# A minibinder for a GAF domain-containing protein

The target is a GAF domain-containing protein from Actinomycetes.

Target sequence: MRTLEPLYPRDDGDQIRRALLTLLRGTGLPVAFGGMVQPGGPPRMTITELAGTSTAALRGLAINAGAGLGGKALALGLPLRVDDYPEARSISHEYDGPVAAEGLRSVVAVPIVVRREVRAVLYGAVRQRLALGDRLVAAAVNAGRELERRLTDRDAARPRSPPCGRPPPTRGQRPRRGPGLRVPPDRT

Starting minibinder: METAEDIILEILLYLNDPGFLNDEEEMKIYAEIREIVRKNGMPTPEILRALRELKKRVKKEYDEKKQ

In silico complex, binder last:
Amino acid sequence: MRTLEPLYPRDDGDQIRRALLTLLRGTGLPVAFGGMVQPGGPPRMTITELAGTSTAALRGLAINAGAGLGGKALALGLPLRVDDYPEARSISHEYDGPVAAEGLRSVVAVPIVVRREVRAVLYGAVRQRLALGDRLVAAAVNAGRELERRLTDRDAARPRSPPCGRPPPTRGQRPRRGPGLRVPPDRT
Amino acid sequence: METAEDIILEILLYLNDPGFLNDEEEMKIYAEIREIVRKNGMPTPEILRALRELKKRVKKEYDEKKQ
Repeated sequence: MRTLEPLYPRDDGDQIRRALLTLLRGTGLPVAFGGMVQPGGPPRMTITELAGTSTAALRGLAINAGAGLGGKALALGLPLRVDDYPEARSISHEYDGPVAAEGLRSVVAVPIVVRREVRAVLYGAVRQRLALGDRLVAAAVNAGRELERRLTDRDAARPRSPPCGRPPPTRGQRPRRGPGLRVPPDRT
Repeated sequence: METAEDIILEILLYLNDPGFLNDEEEMKIYAEIREIVRKNGMPTPEILRALRELKKRVKKEYDEKKQ
């Protein structure tokens, strides 16, 4: 039997799951989830990995750029947090069903950026309203560093591709934003 | 002390009103925020100033549209 040196990651899911476990350990949060951003299309990611969840409600959820907390993190390329997801006014609420099914309140979303593109989004969450402080967010960002490094190394190992052109517009498939149903977010 | 995140979140309050901007306009604001925060060589106070100016512009446009 030959031992083969892997030329590719064995499973993107395994890479995401390892980062989620690091996130749980580093932040102390009880829930983490995330997935890879789809290549070549409008920016969109699918939540494929769950840790510490009570249901599968988040699995398979498609997150469009600009939609919800993770979609804004995807669009901005910056980590974002809310202390009370159902009440937050800084995000849209297309995904409230699955969030409520898991009882999530405080949530942080961390985009994994490689060569100026978001390649994955990781989330950490808790079922209580808590002020997610700067140290916790830094720990969540740190949890994604190994994944970022692995994706960077994977890109460097590939033959160079022709330039892809500009990122596609984020038109069309976004869930509708609710008409004026806003609740003031708690801010910290 | 006001942070870049604080300013960004206030901009997001305006963008989250569906009667304000269409998707393309919204994505342009996200791109502006990204470029301000990622500019190398700009000192931190200059980044904050640029974000505050963007917030003022967005708020002005929002207030005009809501009249």

All structures and outcomes described here come from computational predictions of the binding interface, not from measurements.

## Step 1. Positions 15 and 24

The binder substitutions Leu15→Phe + Glu24→Arg were predicted to impair binding. Neither position, one in each of the binder's first two helices, touched the target consistently before or after. The binder shifted, however, and its Asn16 stopped resting against target Ile91, so the cost may have been indirect. The starting sequence remained the working design.

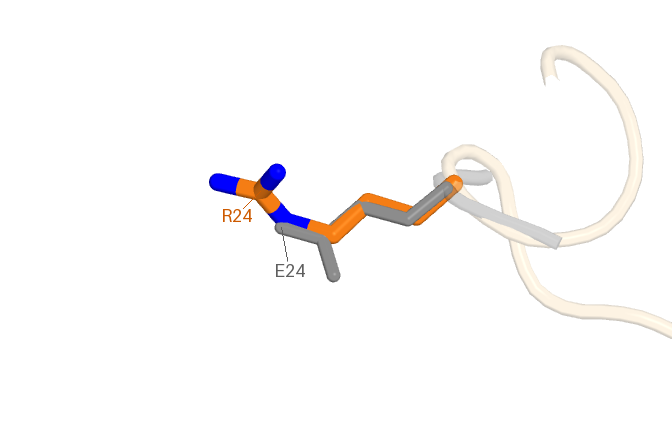
Glu24→Arg, with no target residue near enough to draw; close-ups show the old side chain in gray, the new in orange and target residues in blue. The close-ups each come from a single predicted structure, whose polar contacts are dashed; a bond that most other predictions lack is treated as absent in the text.

## Step 2. Positions 16, 18 and 35

Asn16→Met + Pro18→Asp + Glu35→Tyr came out far behind in the prediction, with no reliable placement on the target, and was dropped. Binder Asn16, in the first helix, had hydrogen-bonded to the backbone of target loop residues Arg89, Ile91 and Ser92. Methionine lacks the amide that made those bonds. This is a plausible cause, since Pro18 and Glu35 had no regular contacts, but the substitutions were not tested separately.

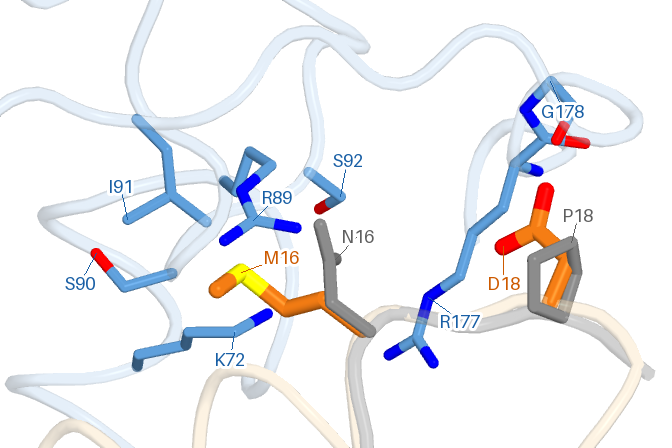
Asn16→Met and Pro18→Asp, overlaid on the earlier pose near target Arg89, Ser90, Ile91 and Ser92.

## Step 3. Positions 18, 24 and 34

With Pro18→Trp + Glu24→Arg + Arg34→Tyr, predicted binding was much weaker, and the working design was retained. The model could not settle on a complex. Of the original residues, only Arg34 in the second helix had engaged the target, lying against Leu76 and hydrogen-bonding to the backbone of Ala75. A rigid tyrosine might not reproduce that reach, though the other substitutions could have contributed.

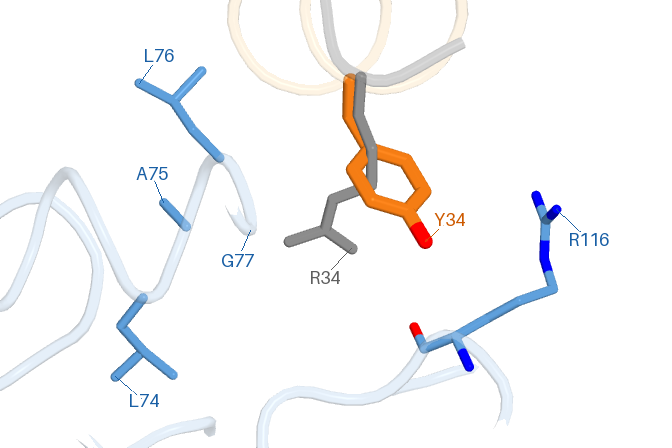
Arg34→Tyr, overlaid on the earlier pose beside target Ala75, Leu76 and Arg116.

## Step 4. Positions 9 and 30

Leu9→Asp + Tyr30→Leu was expected to help and became the working design. Binder position 9, in the first helix, only grazed target Ser90 with either side chain. In the second helix, Leu30 kept the tyrosine's nonpolar contacts with target Ala75 and Leu76 but gave up Gly66, and the binder settled differently. These contacts did not reveal which substitution supplied the gain.

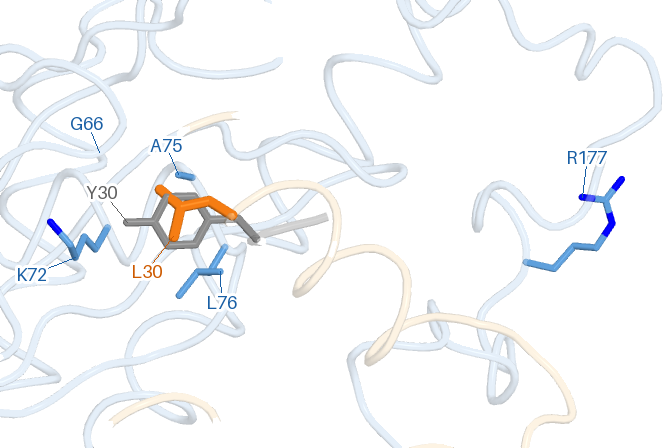
Tyr30→Leu among target Gly66, Lys72, Ala75 and Leu76.

## Step 5. Position 34

On its own, Arg34→Ile was predicted to impair binding severely, leaving no credible docked arrangement. In the working design, binder Arg34 lay against target Leu76 and now hydrogen-bonded to the backbone of Arg116. Arginine offers a long hydrocarbon stem and a tip that donates hydrogen bonds, whereas isoleucine is short and wholly nonpolar. The site probably needed that combination of length and polarity, and Arg34 stayed.

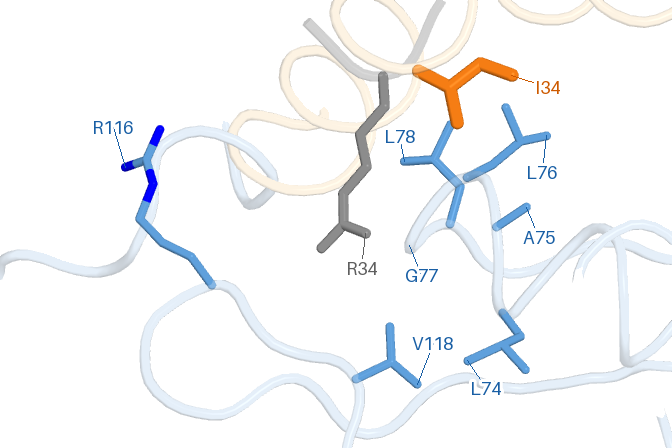
Arg34→Ile, overlaid on the earlier pose near target Leu76, Gly77 and Arg116.

## Step 6. Position 12

Leu12→Gln was expected to hurt badly and was discarded. Binder Leu12, in the first helix, had nestled against target Lys72 and Ser90, but the glutamine variant could not be placed with any certainty. A long polar side chain may have been buried there without a suitably positioned partner.

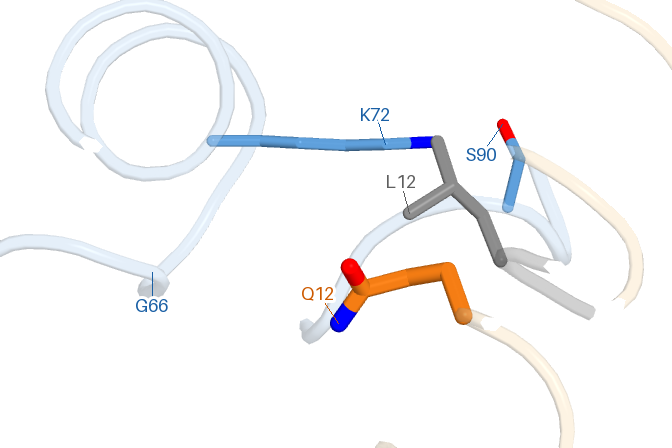
Leu12→Gln with target Gly66, Lys72 and Ser90.

## Step 7. Position 12

Leu12→Ser came out ahead in the prediction and was carried forward. The serine kept the contact with target Ser90 and hydrogen-bonded to Lys72. Binder Asp9, about a helical turn away, gained a salt bridge to that lysine and closer contact with Ser90. Binder Glu26 lost its own salt bridge to Lys72, while Glu5 was relieved of a nearby like charge, target Asp134.

The small hydroxyl side chain seems to have made room for a better polar arrangement around the lysine. Given the glutamine result, size and geometry probably mattered as well as polarity.

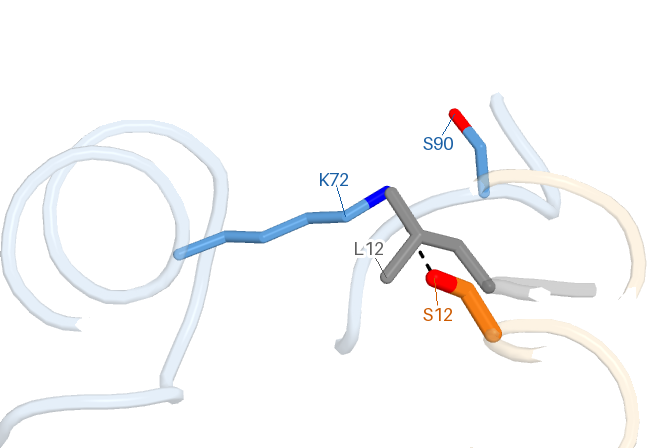
Leu12→Ser beside target Lys72 and Ser90.

## Step 8. Position 38

Predicted binding weakened with Arg38→Leu, so the arginine was kept. Binder Arg38, in the second helix, had sat close to target Arg116, an apparently unfavorable pairing of positive charges. Leucine removed the pairing but made only glancing contact with Arg116, and the binder moved. The contacts did not explain the loss, a reminder that removing an apparent repulsion need not improve a design.

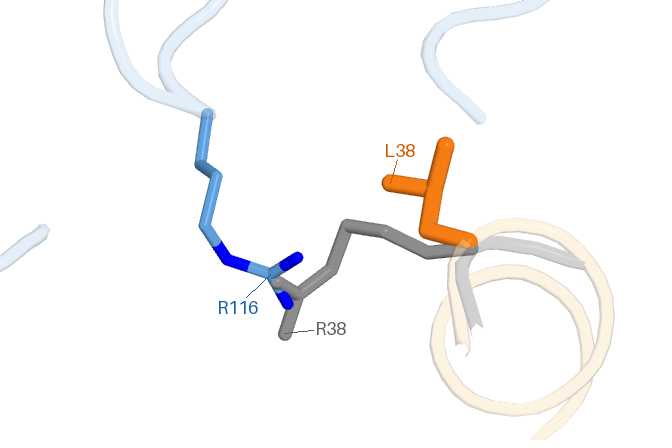
Arg38→Leu near target Arg116, with the old binder overlaid on the new pose.

## Step 9. Position 30

The reversal Leu30→Tyr left predicted binding about the same, and the working design kept leucine. The ring retained target Ala75 and Leu76 and also reached Lys72. As the binder shifted, its first helix picked up target Arg182 and Pro185, but binder Ser12 lost its contact with Ser90 and Asn16 no longer leaned on Ile91. Gains and losses may have cancelled, with either side chain able to cover the nonpolar patch.

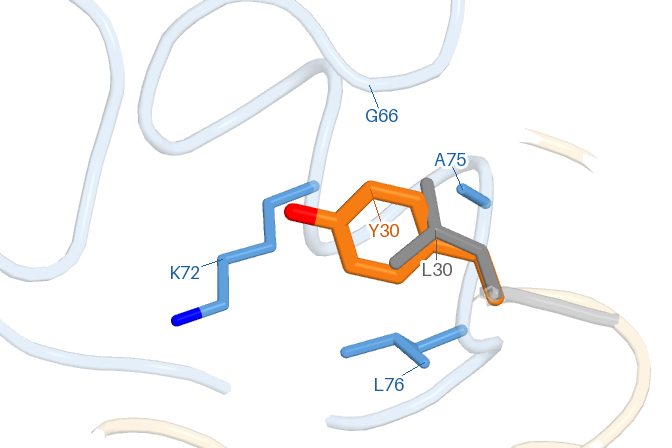
Leu30→Tyr near target Lys72, Ala75 and Leu76, with the old binder overlaid on the new pose.

## Step 10. Positions 8 and 34

Ile8→Trp + Arg34→His fell far behind in the prediction, gave no dependable complex and was set aside. Binder Ile8 had only brushed target Lys72, Leu76 and Leu78, and tryptophan may have been too bulky for that space. Histidine can form hydrogen bonds, but it may have been too short to reach the target's Arg116 backbone as Arg34 had. Either substitution could have been responsible.

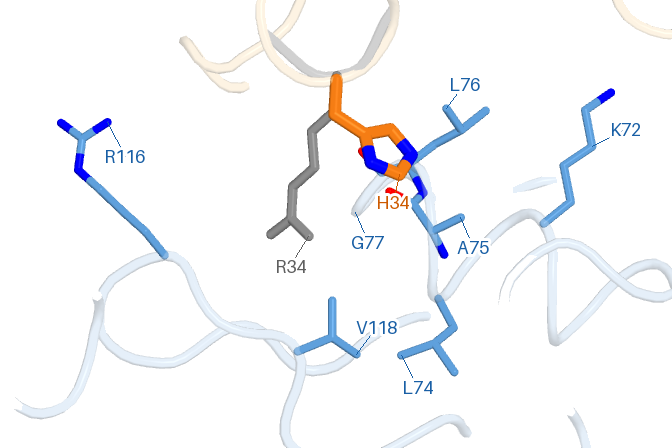
Arg34→His, overlaid on the earlier pose near target Ala75, Leu76 and Arg116.

## Step 11. Positions 34 and 38

Arg34→Met + Arg38→Ser was predicted to impair binding greatly and was not adopted. No convincing pose emerged. Methionine could in principle mimic the stem of binder Arg34 against target Leu76, but not its hydrogen bond to the Arg116 backbone. Serine removed the charge facing Arg116. The result matched the other replacements of Arg34, although position 38 may have shared the blame.

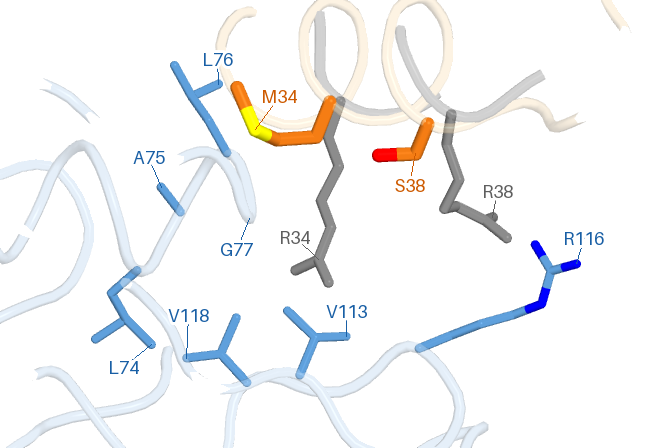
Arg34→Met and Arg38→Ser, overlaid on the earlier pose near target Leu76, Val113, Arg116 and Val118.

## Step 12. Position 27

Met27→Ile made no appreciable difference to predicted binding, and methionine stayed in the working design. Both side chains reached from the binder's second helix to Ala65 in a target loop, despite a change in pose. This small nonpolar contact appeared to tolerate different shapes.

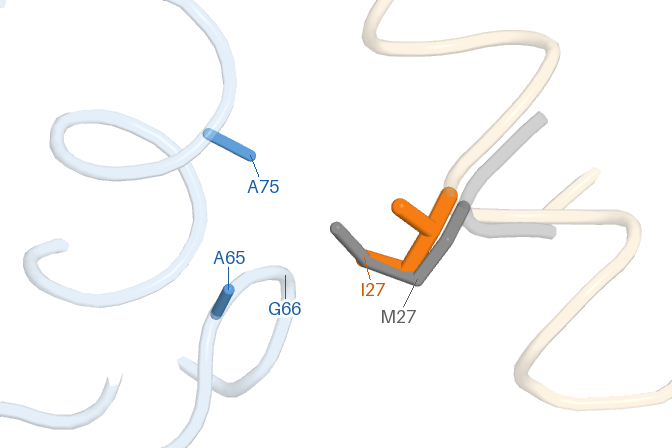
Met27→Ile beside target Ala65, Gly66 and Ala75.

## Step 13. Positions 9, 12 and 30

Asp9→Asn + Ser12→Asp + Leu30→Phe was expected to hurt considerably and went no further. The model found no trustworthy binding mode. Asparagine removed the charge behind binder Asp9's salt bridge to target Lys72, while aspartate put a larger, charged group where Ser12 had hydrogen-bonded to it. Since tyrosine had been tolerated at position 30, a disturbance around the lysine seemed likelier than a problem with phenylalanine, but this was not isolated.

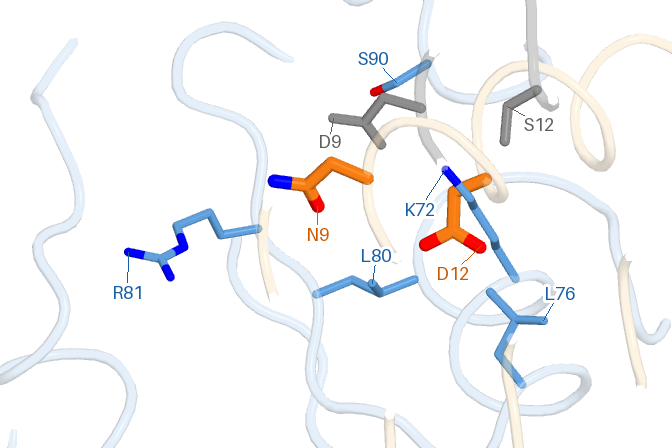
Asp9→Asn and Ser12→Asp, overlaid on the earlier pose near target Lys72, Arg81 and Ser90.

## Step 14. Position 13

Leu13→Ile was predicted to improve binding and entered the working design. Both isomers reached from the binder's first helix to target Arg89, whose hydrocarbon stem can support a nonpolar neighbor. The binder repositioned, so isoleucine's branching nearer the backbone may have offered a better fit, but no new contact accounted for the gain.

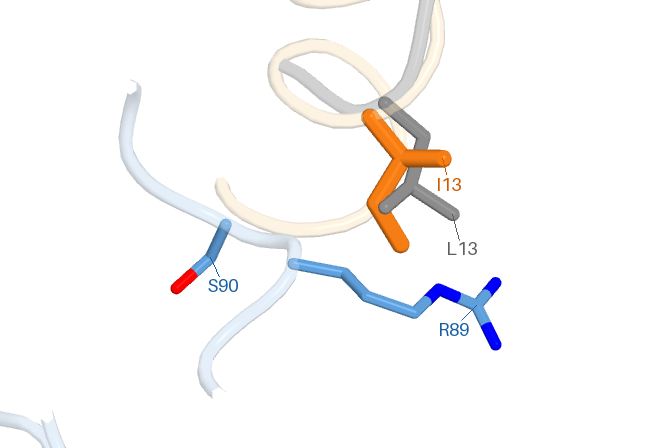
Leu13→Ile next to target Arg89 and Ser90.

## Step 15. Position 42

Met42→Tyr came out behind in the prediction and was not kept at this step. Neither side chain, in the loop after the binder's second helix, made lasting contact with the target. The pose changed, but the contacts offered no explanation for the decline.

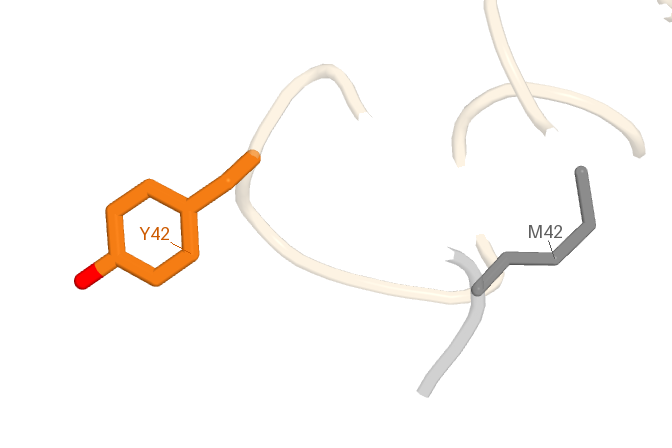
Met42→Tyr, with the old binder overlaid on the new pose and no target residue near enough to draw.

## Step 16. Positions 26, 27 and 42

Predicted binding was stronger with Glu26→Lys + Met27→Leu + Met42→Tyr, and all three passed into the working design. Binder Glu26 had skimmed target Gly66, whereas the lysine had no regular partner. Binder Leu27 kept target Ala65 and added Pro42, and the binder's Tyr42 now rested on target Leu78.

The broader nonpolar contact plausibly helped, although no single substitution could be credited. Tyr42 had been unfavorable alone, so its effect may have depended on the accompanying changes.

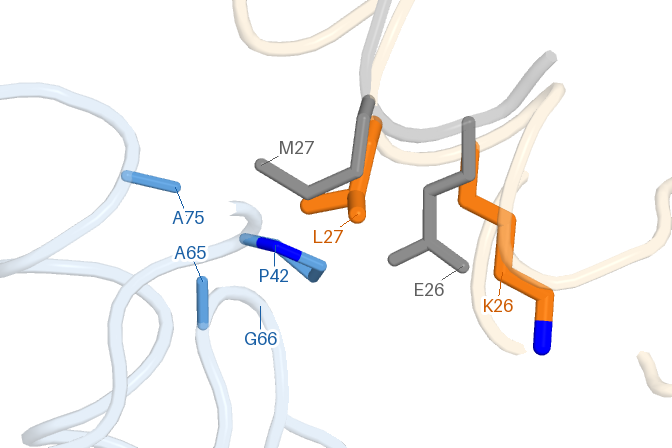
Met27→Leu and Glu26→Lys near target Pro42, Ala65, Gly66 and Ala75.

## Step 17. Position 44

Thr44→Asn was expected to hurt, and threonine was retained. This binder loop position had no persistent target contact in either form, but nearby Tyr42 lost its hold on target Leu78. Thr44 may have helped shape the loop that presented the tyrosine.

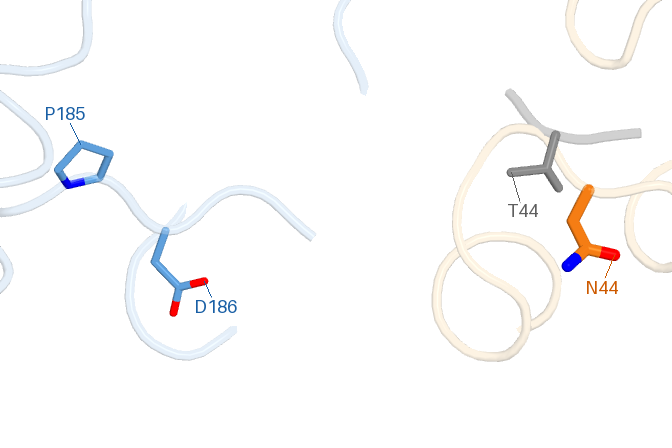
Thr44→Asn with target Pro185 and Asp186.

## Step 18. Positions 12 and 38

Ser12→Ala + Arg38→Gln gave weaker predicted binding, leaving the working design unchanged. Binder Ala12 still touched target Ser90 but had no hydroxyl to hydrogen-bond to Lys72. Gln38 removed the like-charge pairing with target Arg116 while scarcely reaching it, and binder Tyr42 again came away from Leu78. The lost hydrogen bond was a reasonable suspect, but replacing Arg38 had also been costly on its own.

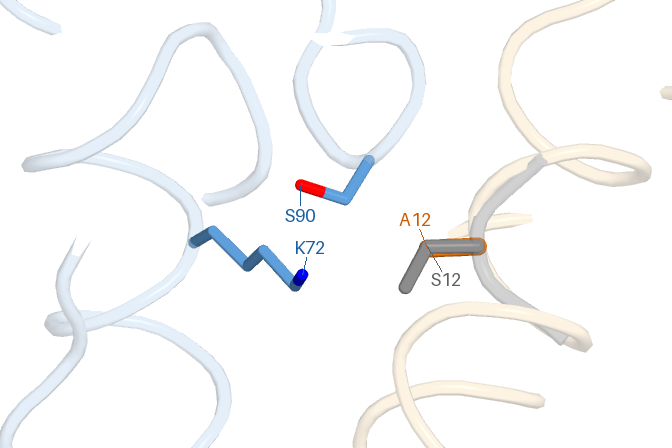
Ser12→Ala beside target Lys72 and Ser90.

## The final design and what the target favors

The best design overall emerged from step 16. It carried Leu9→Asp + Leu12→Ser + Leu13→Ile + Glu26→Lys + Met27→Leu + Tyr30→Leu + Met42→Tyr and came out far ahead of the start in the prediction, with a confidently modelled interface.

Final sequence: METAEDIIDEISIYLNDPGFLNDEEKLKILAEIREIVRKNGYPTPEILRALRELKKRVKKEYDEKKQ

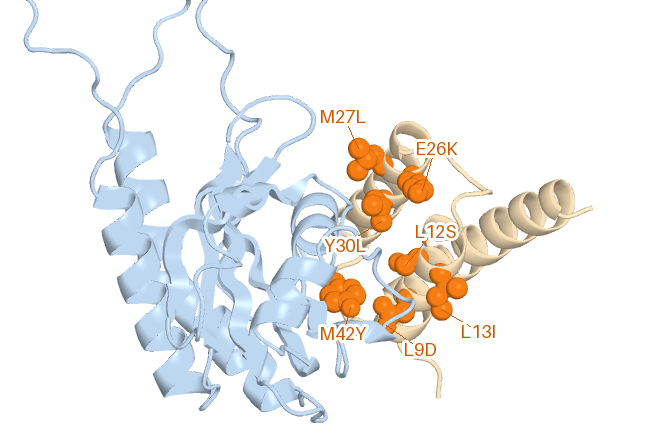
The whole final complex, with the target in pale blue, the binder in pale orange and side chains that differ from the start as orange spheres.

Along the binder's first helix, the predictions favored precisely placed polar groups. Asp9 supplied a negative charge and Ser12 a small hydroxyl for target Lys72, while Glu5 formed a salt bridge with Arg81. The amide of binder Asn16 hydrogen-bonded to the target backbone at Arg89 and Ile91, and nonpolar Ile13 lay against Arg89.

Along the second helix and the following loop, they favored mostly nonpolar side chains. Binder Leu27 met target Pro42 and Ala65, Leu30 and Ile33 covered the patch formed by Ala75 and Leu76, and Val37 and Tyr42 met Leu78. Positions 27 and 30 allowed some variety. Position 34 appeared to need arginine, with its stem against target Leu76 and a hydrogen bond to the Arg116 backbone, since every variant lacking it fared far worse.

The predictions argued against replacing Arg34, putting glutamine at position 12 and, less conclusively, disturbing Asp9 or Asn16. They also favored keeping Arg38 despite its like-charged neighbor, and Thr44 despite its lack of steady contact with the target.